Engineer: What is the target, and where does the binder sit?

Analyst: It is a FAS1-like dehydratase domain-containing protein from an Alphaproteobacteria bacterium. The site combines an exposed strand with a neighbouring patch of helices and loops. All structures here are computed, so every effect on binding is a prediction rather than a measurement.

Engineer: The target sequence is MSNPEAPDLTYDGMTVGDVFVDTSVTVKAESIAEFRRAIQAGAGPAAIGEGTCAPPTMAAIWTVPRVMFREWNVPVGGIHARQRWQCAKSIHAGSELRIRISLKEKFVRKERPWVVFESRLTDASGEEVASGEMTIVWPQ

The starting minibinder, of 70 residues, is MSIKVKKEKDFLTITVKDGDEEYILHAKKLSKNPLIKEVEVDSNNKMFEKIKKNPKLKFRVLRILELFLQ

The two are predicted to dock like this:
Amino acid sequence: MSNPEAPDLTYDGMTVGDVFVDTSVTVKAESIAEFRRAIQAGAGPAAIGEGTCAPPTMAAIWTVPRVMFREWNVPVGGIHARQRWQCAKSIHAGSELRIRISLKEKFVRKERPWVVFESRLTDASGEEVASGEMTIVWPQ
Amino acid sequence: MSIKVKKEKDFLTITVKDGDEEYILHAKKLSKNPLIKEVEVDSNNKMFEKIKKNPKLKFRVLRILELFLQ
């Protein structure tokens, strides 16, 4: 998936510390409910009505680079090799979260280029709610 | 397509078989504090790409991870 109007994101053009996404989203109750229905695989409506908190694994959805594809042409053919995430605080419906995605690491291993993107989700007070690392073998 | 789950206290393996292809995901808990949900997920092949192409599989894997993290 690419946006031809967005700048190209290339291995050589990236520097550790570069910020690729810095945006805000509002967590909607409907989005939490939809996610709960999806992971419960046919559970009834009552099973998804567990209040206003997002399940911890929902943070992994927000740390995926889909937001990057709107702002950057990311080349196809990369291999998603590793994912790490942490949920430090509960995410409630109505929360406004700042999403920041940056380059944490860049290295060559076995003649292949590797990158590690870091995602940080912070609340309105600036405290970390969740974070993630996505390790990709970059396309050649 | 079939899904096999092997769960230990701090380690999880999800194996997905789809025809002749086999995809394996390993997850391990990184925090001793049960209130902090920190996990590392590795694939020894193209499991993440399979997940991206198959939303139903993605959410089944996320449910398995959610239960593992409880």
């Amino acid at each position: 998936m690419s946006n031809p109007e967005a700048p190209d994101l290339t291995y050589d053009g990236m520097t550790v510390g570069d910020v690729f996404v810095d945006t805000s989203v509002t967590v909607k109750a409907e989005s939490i409910a939809e996610f709960r229905r999806a992971i419960q695989a046919g559970a009834g409506p009552a099973a998804i009505g567990e209040g206003t908190c997002a399940p911890p694994t929902m943070a992994a959805i927000w740390t995926v680079p889909r937001v990057m594809f709107r702002e950057w042409n990311v080349p196809v053919g990369g291999i998603h090799a590793r994912q790490r995430w942490q949920c430090a605080k509960s995410i409630h419906a109505g929360s406004e979260l700042r999403i920041r995605i940056s380059l944490k690491e860049k290295f060559v291993r076995k003649e292949r280029p590797w990158v590690v993107f870091e995602s940080r989700l912070t609340d309105a007070s600036g405290e970390e709610v969740a974070s993630g690392e996505m390790t990709i073998v970059w396309p050649q | 397509m079939s899904i096999k789950v092997k769960k230990e206290k701090d380690f999880l393996t999800i194996t997905v078989k789809d025809g002749d292809e086999e995809y394996i995901l390993h997850a391990k808990k990184l925090s001793k504090n049960p209130l902090i949900k920190e996990v590392e997920v590795d694939s020894n092949n193209k499991m993440f790409e399979k997940i991206k192409k198959n939303p139903k599989l993605k959410f089944r894997v996320l449910r398995i991870l959610e239960l593992f993290l409880q």

How do they meet?

Analyst: The binder's fourth strand, from Lys37 to Asp42, runs along target Arg82 to Cys87. Phe48, in the binder's first helix, lies against target His80 to Gln83. Its second helix covers target Phe35, Ala38 and Ile39, and its Glu66 hydrogen-bonds to target Thr57. This design is the first template, and any candidate that improves on the template replaces it.

Engineer: What does F48Y+E49L+L62E+E66Q do?

Analyst: The candidate is much less likely to bind, by the model, and has no reliable placement on the target. Binder Leu62 originally rests against target Phe35, so glutamate would put a charge beside an aromatic ring. The other substitutions add a hydroxyl at 48 and remove charges at 49 and 66, and their effects cannot be separated.

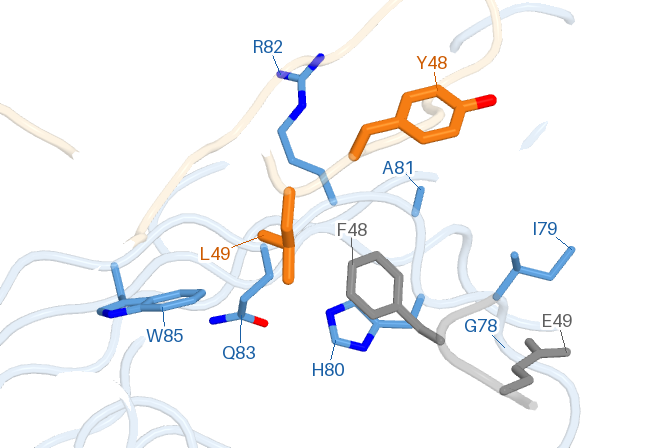
F48Y and E49L laid onto the template's pose near target His80 to Gln83, with old side chains gray, new ones orange and target residues blue. These views use one predicted model apiece and draw its polar contacts as dashes; the text counts only contacts that most of the models share.

Engineer: What about E38D+V41I, both in the fourth strand?

Analyst: Predicted affinity is higher, and this becomes the template. Binder Glu38 only leans against target Gln86, whereas the shorter Asp38 also hydrogen-bonds to it and forms a salt bridge with target Arg84, a link that binder Glu40 loses. Binder Ile41 keeps valine's contact with target Trp85 and adds a backbone hydrogen bond to target Gln83. Together they may pair the strands more snugly.

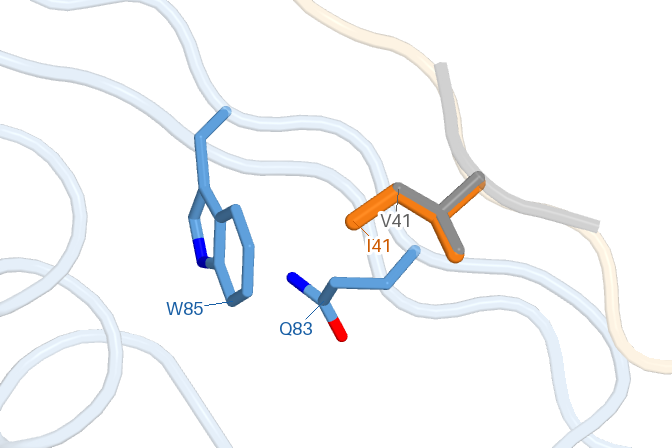
V41I beside target Gln83 and Trp85.

Engineer: And D38M+L62H+R63E+L65I?

Analyst: That is predicted to weaken binding, so the template stays. Binder Met38 cannot make aspartate's salt bridge or hydrogen bond. In the second helix, Glu63 still touches target Ile39 but loses arginine's hydrogen bond to the backbone of target Ala46. Binder His62 gains a hydrogen bond to target Thr57, while position 65 stays peripheral. The polar losses plausibly outweigh that gain.

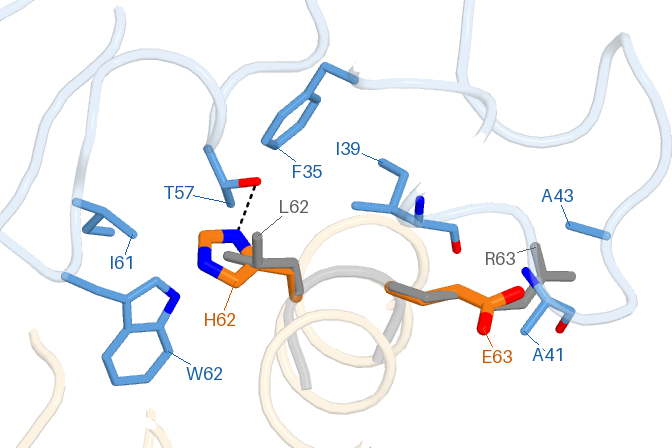
R63E and L62H among target Phe35, Ile39, Ala41 and Thr57.

Engineer: How does F11L+E40I+N44S+L67I fare?

Analyst: It is much more likely to bind, by the model, and all four substitutions carry forward. Binder Ile40 lies against target Arg82 as glutamate did, and its branched side chain generally suits a strand. Binder positions 11 and 44 make no lasting target contact, and Ile67 gives up leucine's contact with target Ile48. Elsewhere, binder Lys46 now meets target Ile79, and binder Glu49 hydrogen-bonds to the backbone of target His80. The binder may be better seated, though no single substitution can take the credit.

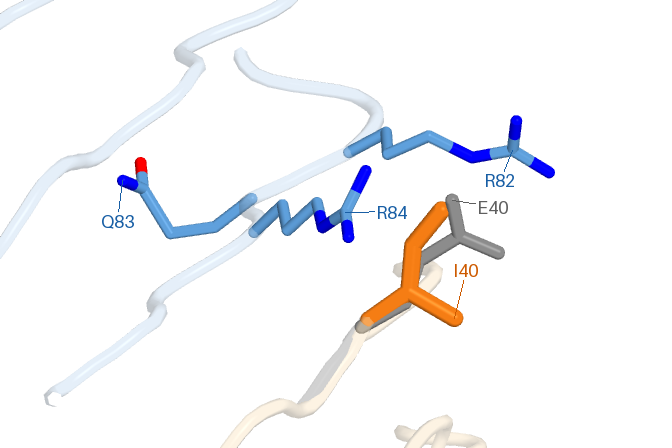
E40I alongside target Arg82, Gln83 and Arg84.

Engineer: What happens with L30E+D38W?

Analyst: Predicted affinity falls sharply, and the model cannot place the binder with confidence. In the template, loop residue Leu30 rests against target Arg84 while binder Asp38 pairs with its charge. Tryptophan removes that pairing and adds bulk, and a glutamate at 30 apparently cannot compensate.

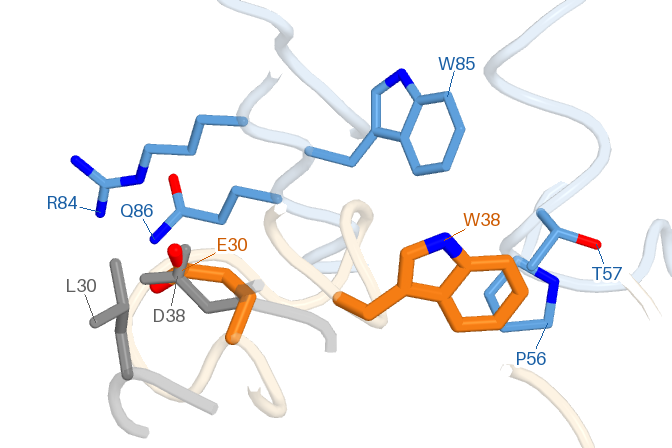
D38W and L30E laid onto the template's pose near target Arg84, Trp85 and Gln86.

Engineer: What comes of K9G+Y23K?

Analyst: The pair is predicted to strengthen binding and joins the template. Neither binder position, 9 in a loop or 23 in the third strand, holds a target contact before or after, so contacts do not explain the gain. An effect on the binder's own fold is possible, since glycine often eases a turn.

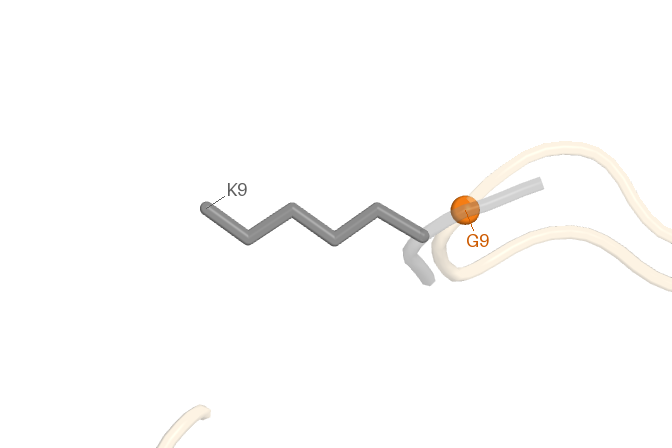
K9G, with no target residue close enough to be drawn.

Engineer: And K37L+E66K?

Analyst: By the model, this candidate is far less likely to bind, and its position is uncertain. Binder Glu66 hydrogen-bonds to target Thr57, including its backbone, and lysine cannot act as an acceptor there. Binder Lys37 lies against target Pro56 and Cys87. Leucine could in principle keep its backbone bond to Cys87, so I suspect the charge reversal more.

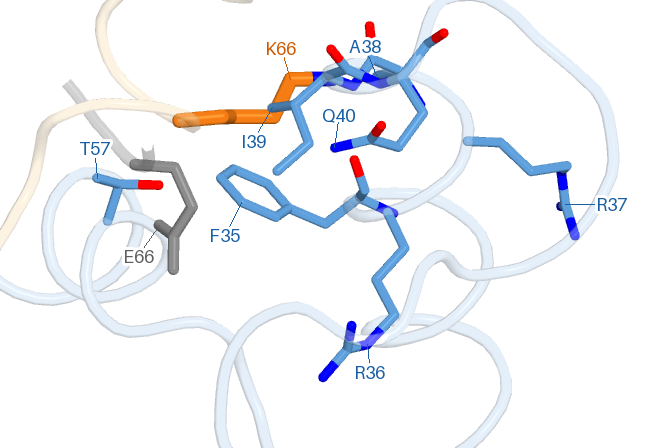
E66K laid onto the template's pose near target Phe35, Ile39 and Thr57.

Engineer: What does V39E+I40Q+S43Y+R63L give?

Analyst: Much lower predicted affinity, with no dependable pose. Binder Val39 and Ile40 lie against target Trp85 and Arg82, and polar replacements probably suit that packing less well. Tyrosine adds bulk where binder Ser43 pairs its backbone with target Ala81, and Leu63 shortens the side chain reaching target Ile39. Any of these could contribute.

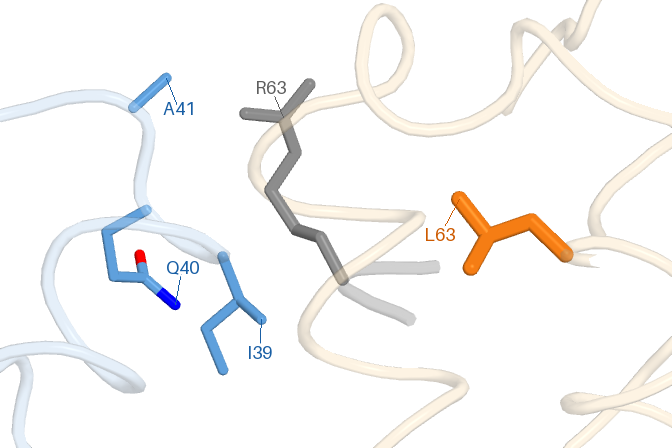
R63L laid onto the template's pose near target Ile39, Gln40 and Ala41.

Engineer: How about L30Y+F48E?

Analyst: These are predicted to weaken binding greatly, and no convincing complex emerges. The ring of binder Phe48 spreads over target His80, Arg82 and Gln83, a surface that glutamate would cover poorly despite the nearby arginine. Binder Tyr30 may also crowd target Arg84.

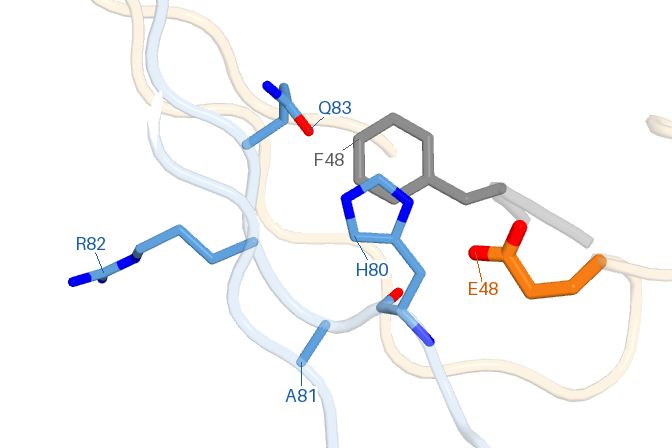
F48E laid onto the template's pose beside target His80, Ala81, Arg82 and Gln83.

Engineer: And L30E+K46F, both in loops?

Analyst: Predicted affinity is far lower. Binder Glu30 loses leucine's contact with target Arg84 and forms no salt bridge in its place, although binder Ile40 now touches that arginine. Binder Phe46 meets target Ile79 just as lysine did. These modest changes do not fully explain the drop, but they show that an opposite charge need not pair up.

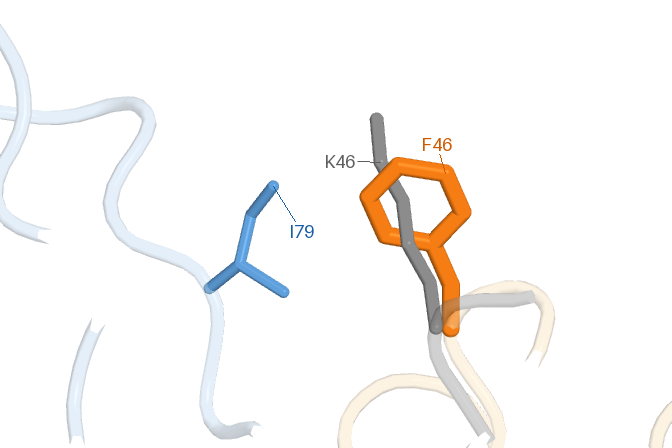
K46F next to target Ile79.

Engineer: What is the result of D38E+V39I+D42Q+E49H?

Analyst: The model makes it much less likely to bind. Binder Glu38 keeps the salt bridge to target Arg84, and binder Ile39 keeps valine's contacts with target Trp85. However, binder Gln42 only touches target Arg82 where aspartate formed a salt bridge, binder His49 loses the hydrogen bond to target His80, and binder Lys46 leaves target Ile79. The losses cluster at one end of the target strand, which suggests that end loosens.

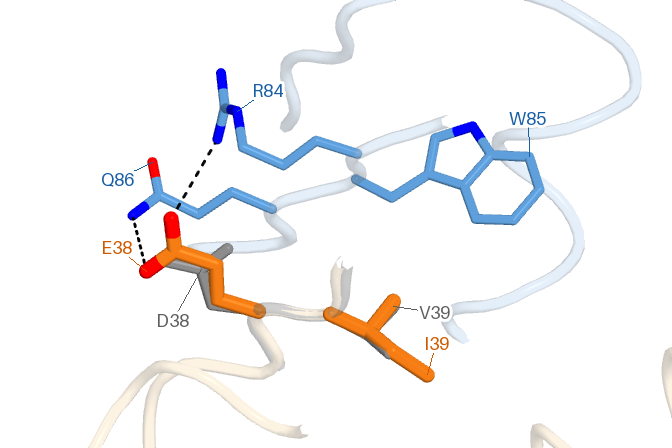
D38E and V39I along target Arg84, Trp85 and Gln86.

Engineer: What about S43E+E49K?

Analyst: Binding is predicted to weaken sharply, leaving the pose unresolved. Binder Ser43 makes a backbone bond to target Ala81, where a longer, charged side chain may fit poorly. Reversing the charge of binder Glu49 probably disturbs its hydrogen bond to the backbone of target His80.

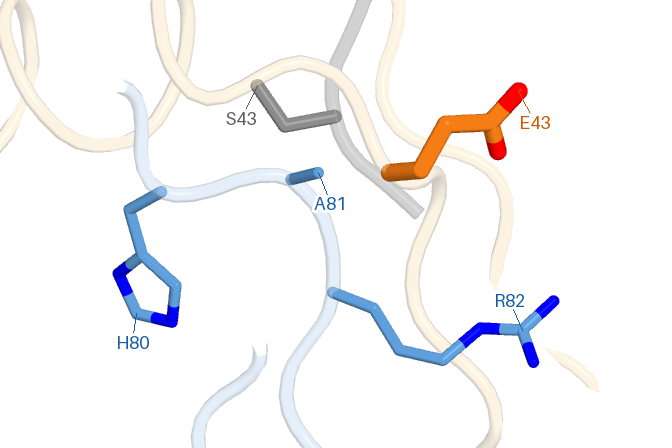
S43E laid onto the template's pose near target His80, Ala81 and Arg82.

Engineer: And L35W+I36S+E49T+E66M?

Analyst: This one is also far less likely to bind, by the model, with no trustworthy placement. Binder loop residues Leu35 and Ile36 only graze the area around target Cys87, though they may support the fold. Threonine at 49 may be too short to reach target His80, and methionine at 66 is a poor hydrogen-bond partner for target Thr57.

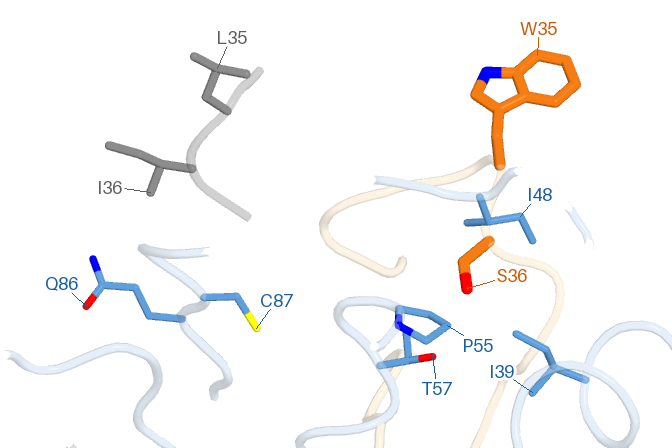
L35W and I36S laid onto the template's pose near target Pro55, Gln86 and Cys87.

Engineer: What does F48W+L62K do?

Analyst: It lowers predicted affinity greatly, and the model finds no secure arrangement. Tryptophan keeps binder position 48 aromatic but may be too large for the space by target His80 and Arg82. Lysine at 62 brings a charge to target Phe35, where leucine offers a compact nonpolar surface.

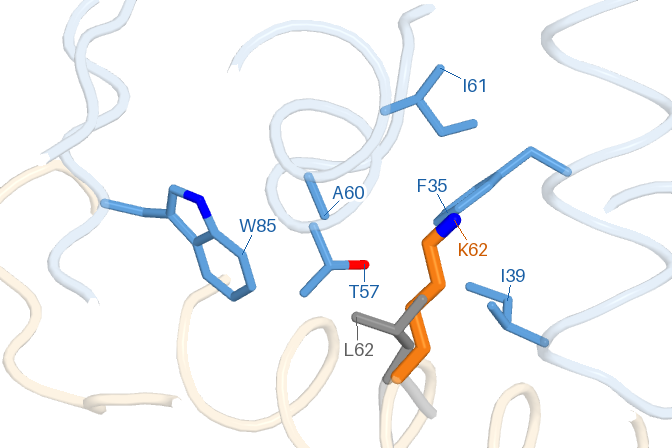
L62K laid onto the template's pose among target Phe35, Ile39, Thr57 and Trp85.

Engineer: How does K37R+I40P turn out?

Analyst: Predicted affinity is much lower. Binder Arg37 keeps lysine's contacts with target Pro56 and Cys87, but Pro40 only skims target Arg82. Packing is also lost between binder Val39 and target Trp85, binder Leu30 and target Arg84, and binder Glu66 and target Pro56. Proline lacks a backbone NH and tends to distort strands, making it the likelier cause.

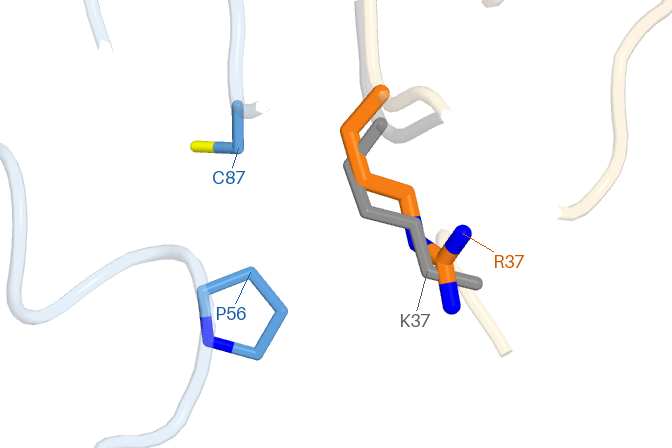
K37R beside target Pro56 and Cys87.

Engineer: And K37R+L62Y?

Analyst: The pair is predicted to weaken binding greatly. The binder shifts, and neither new side chain keeps a stable hold on the target. Since binder Arg37 retains its contacts in the previous candidate, the bulkier Tyr62 may be what fails to fit beside target Phe35, although it is never tested alone.

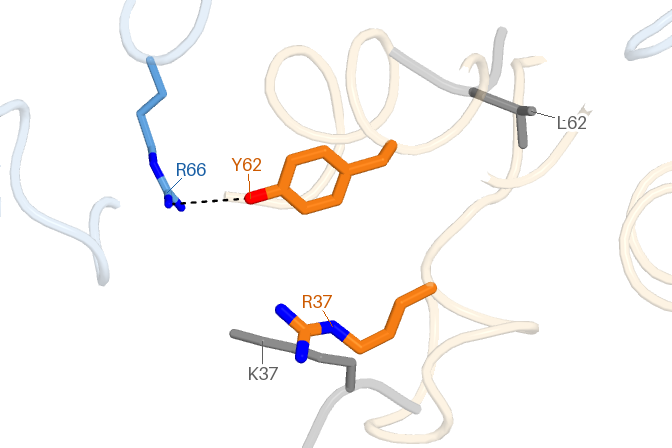
L62Y and K37R with the template laid onto the new pose, near target Arg66.

Engineer: Which design is best overall?

Analyst: The one combining E38D+V41I, F11L+E40I+N44S+L67I and K9G+Y23K. Its predicted affinity is far higher than at the start, and its interface is modelled with confidence.

Its sequence is MSIKVKKEGDLLTITVKDGDEEKILHAKKLSKNPLIKDVIIDSSNKMFEKIKKNPKLKFRVLRILEIFLQ

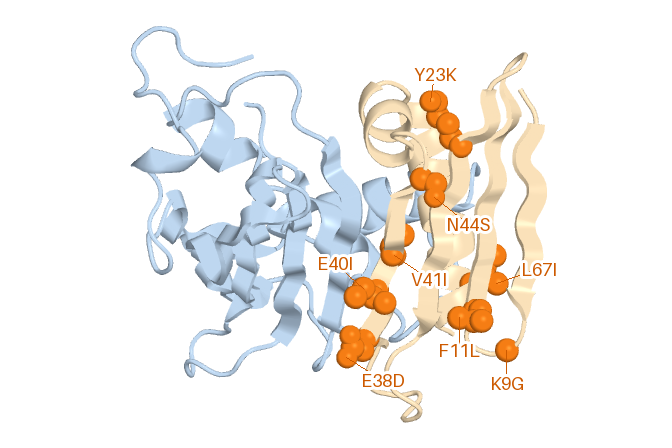
The whole final complex, with the target pale blue, the binder pale orange and side chains that differ from the start as orange spheres.

Engineer: So what does this target want from a binder?

Analyst: The predictions favor an unbroken strand whose positions 37, 39, 41 and 43 pair through the backbone with target Cys87, Trp85, Gln83 and Ala81. That strand does best with branched nonpolar side chains at 39 to 41, a small one at 43, and aspartates at 38 and 42 facing target Arg84 and Arg82.

Around it, they favor binder Leu30 against target Arg84, Phe48 over target His80 to Gln83, and Phe59, Leu62 and the long Arg63 over the target's Phe35 to Ile39 patch. Binder glutamates at 49 and 66 supply hydrogen bonds to target His80 and Thr57.

Because the substitutions come in groups, the warnings are inferences: avoid proline in the pairing strand, charge or extra bulk at 30, 48 and 62, and loss of the acidic side chains at 38, 42, 49 and 66.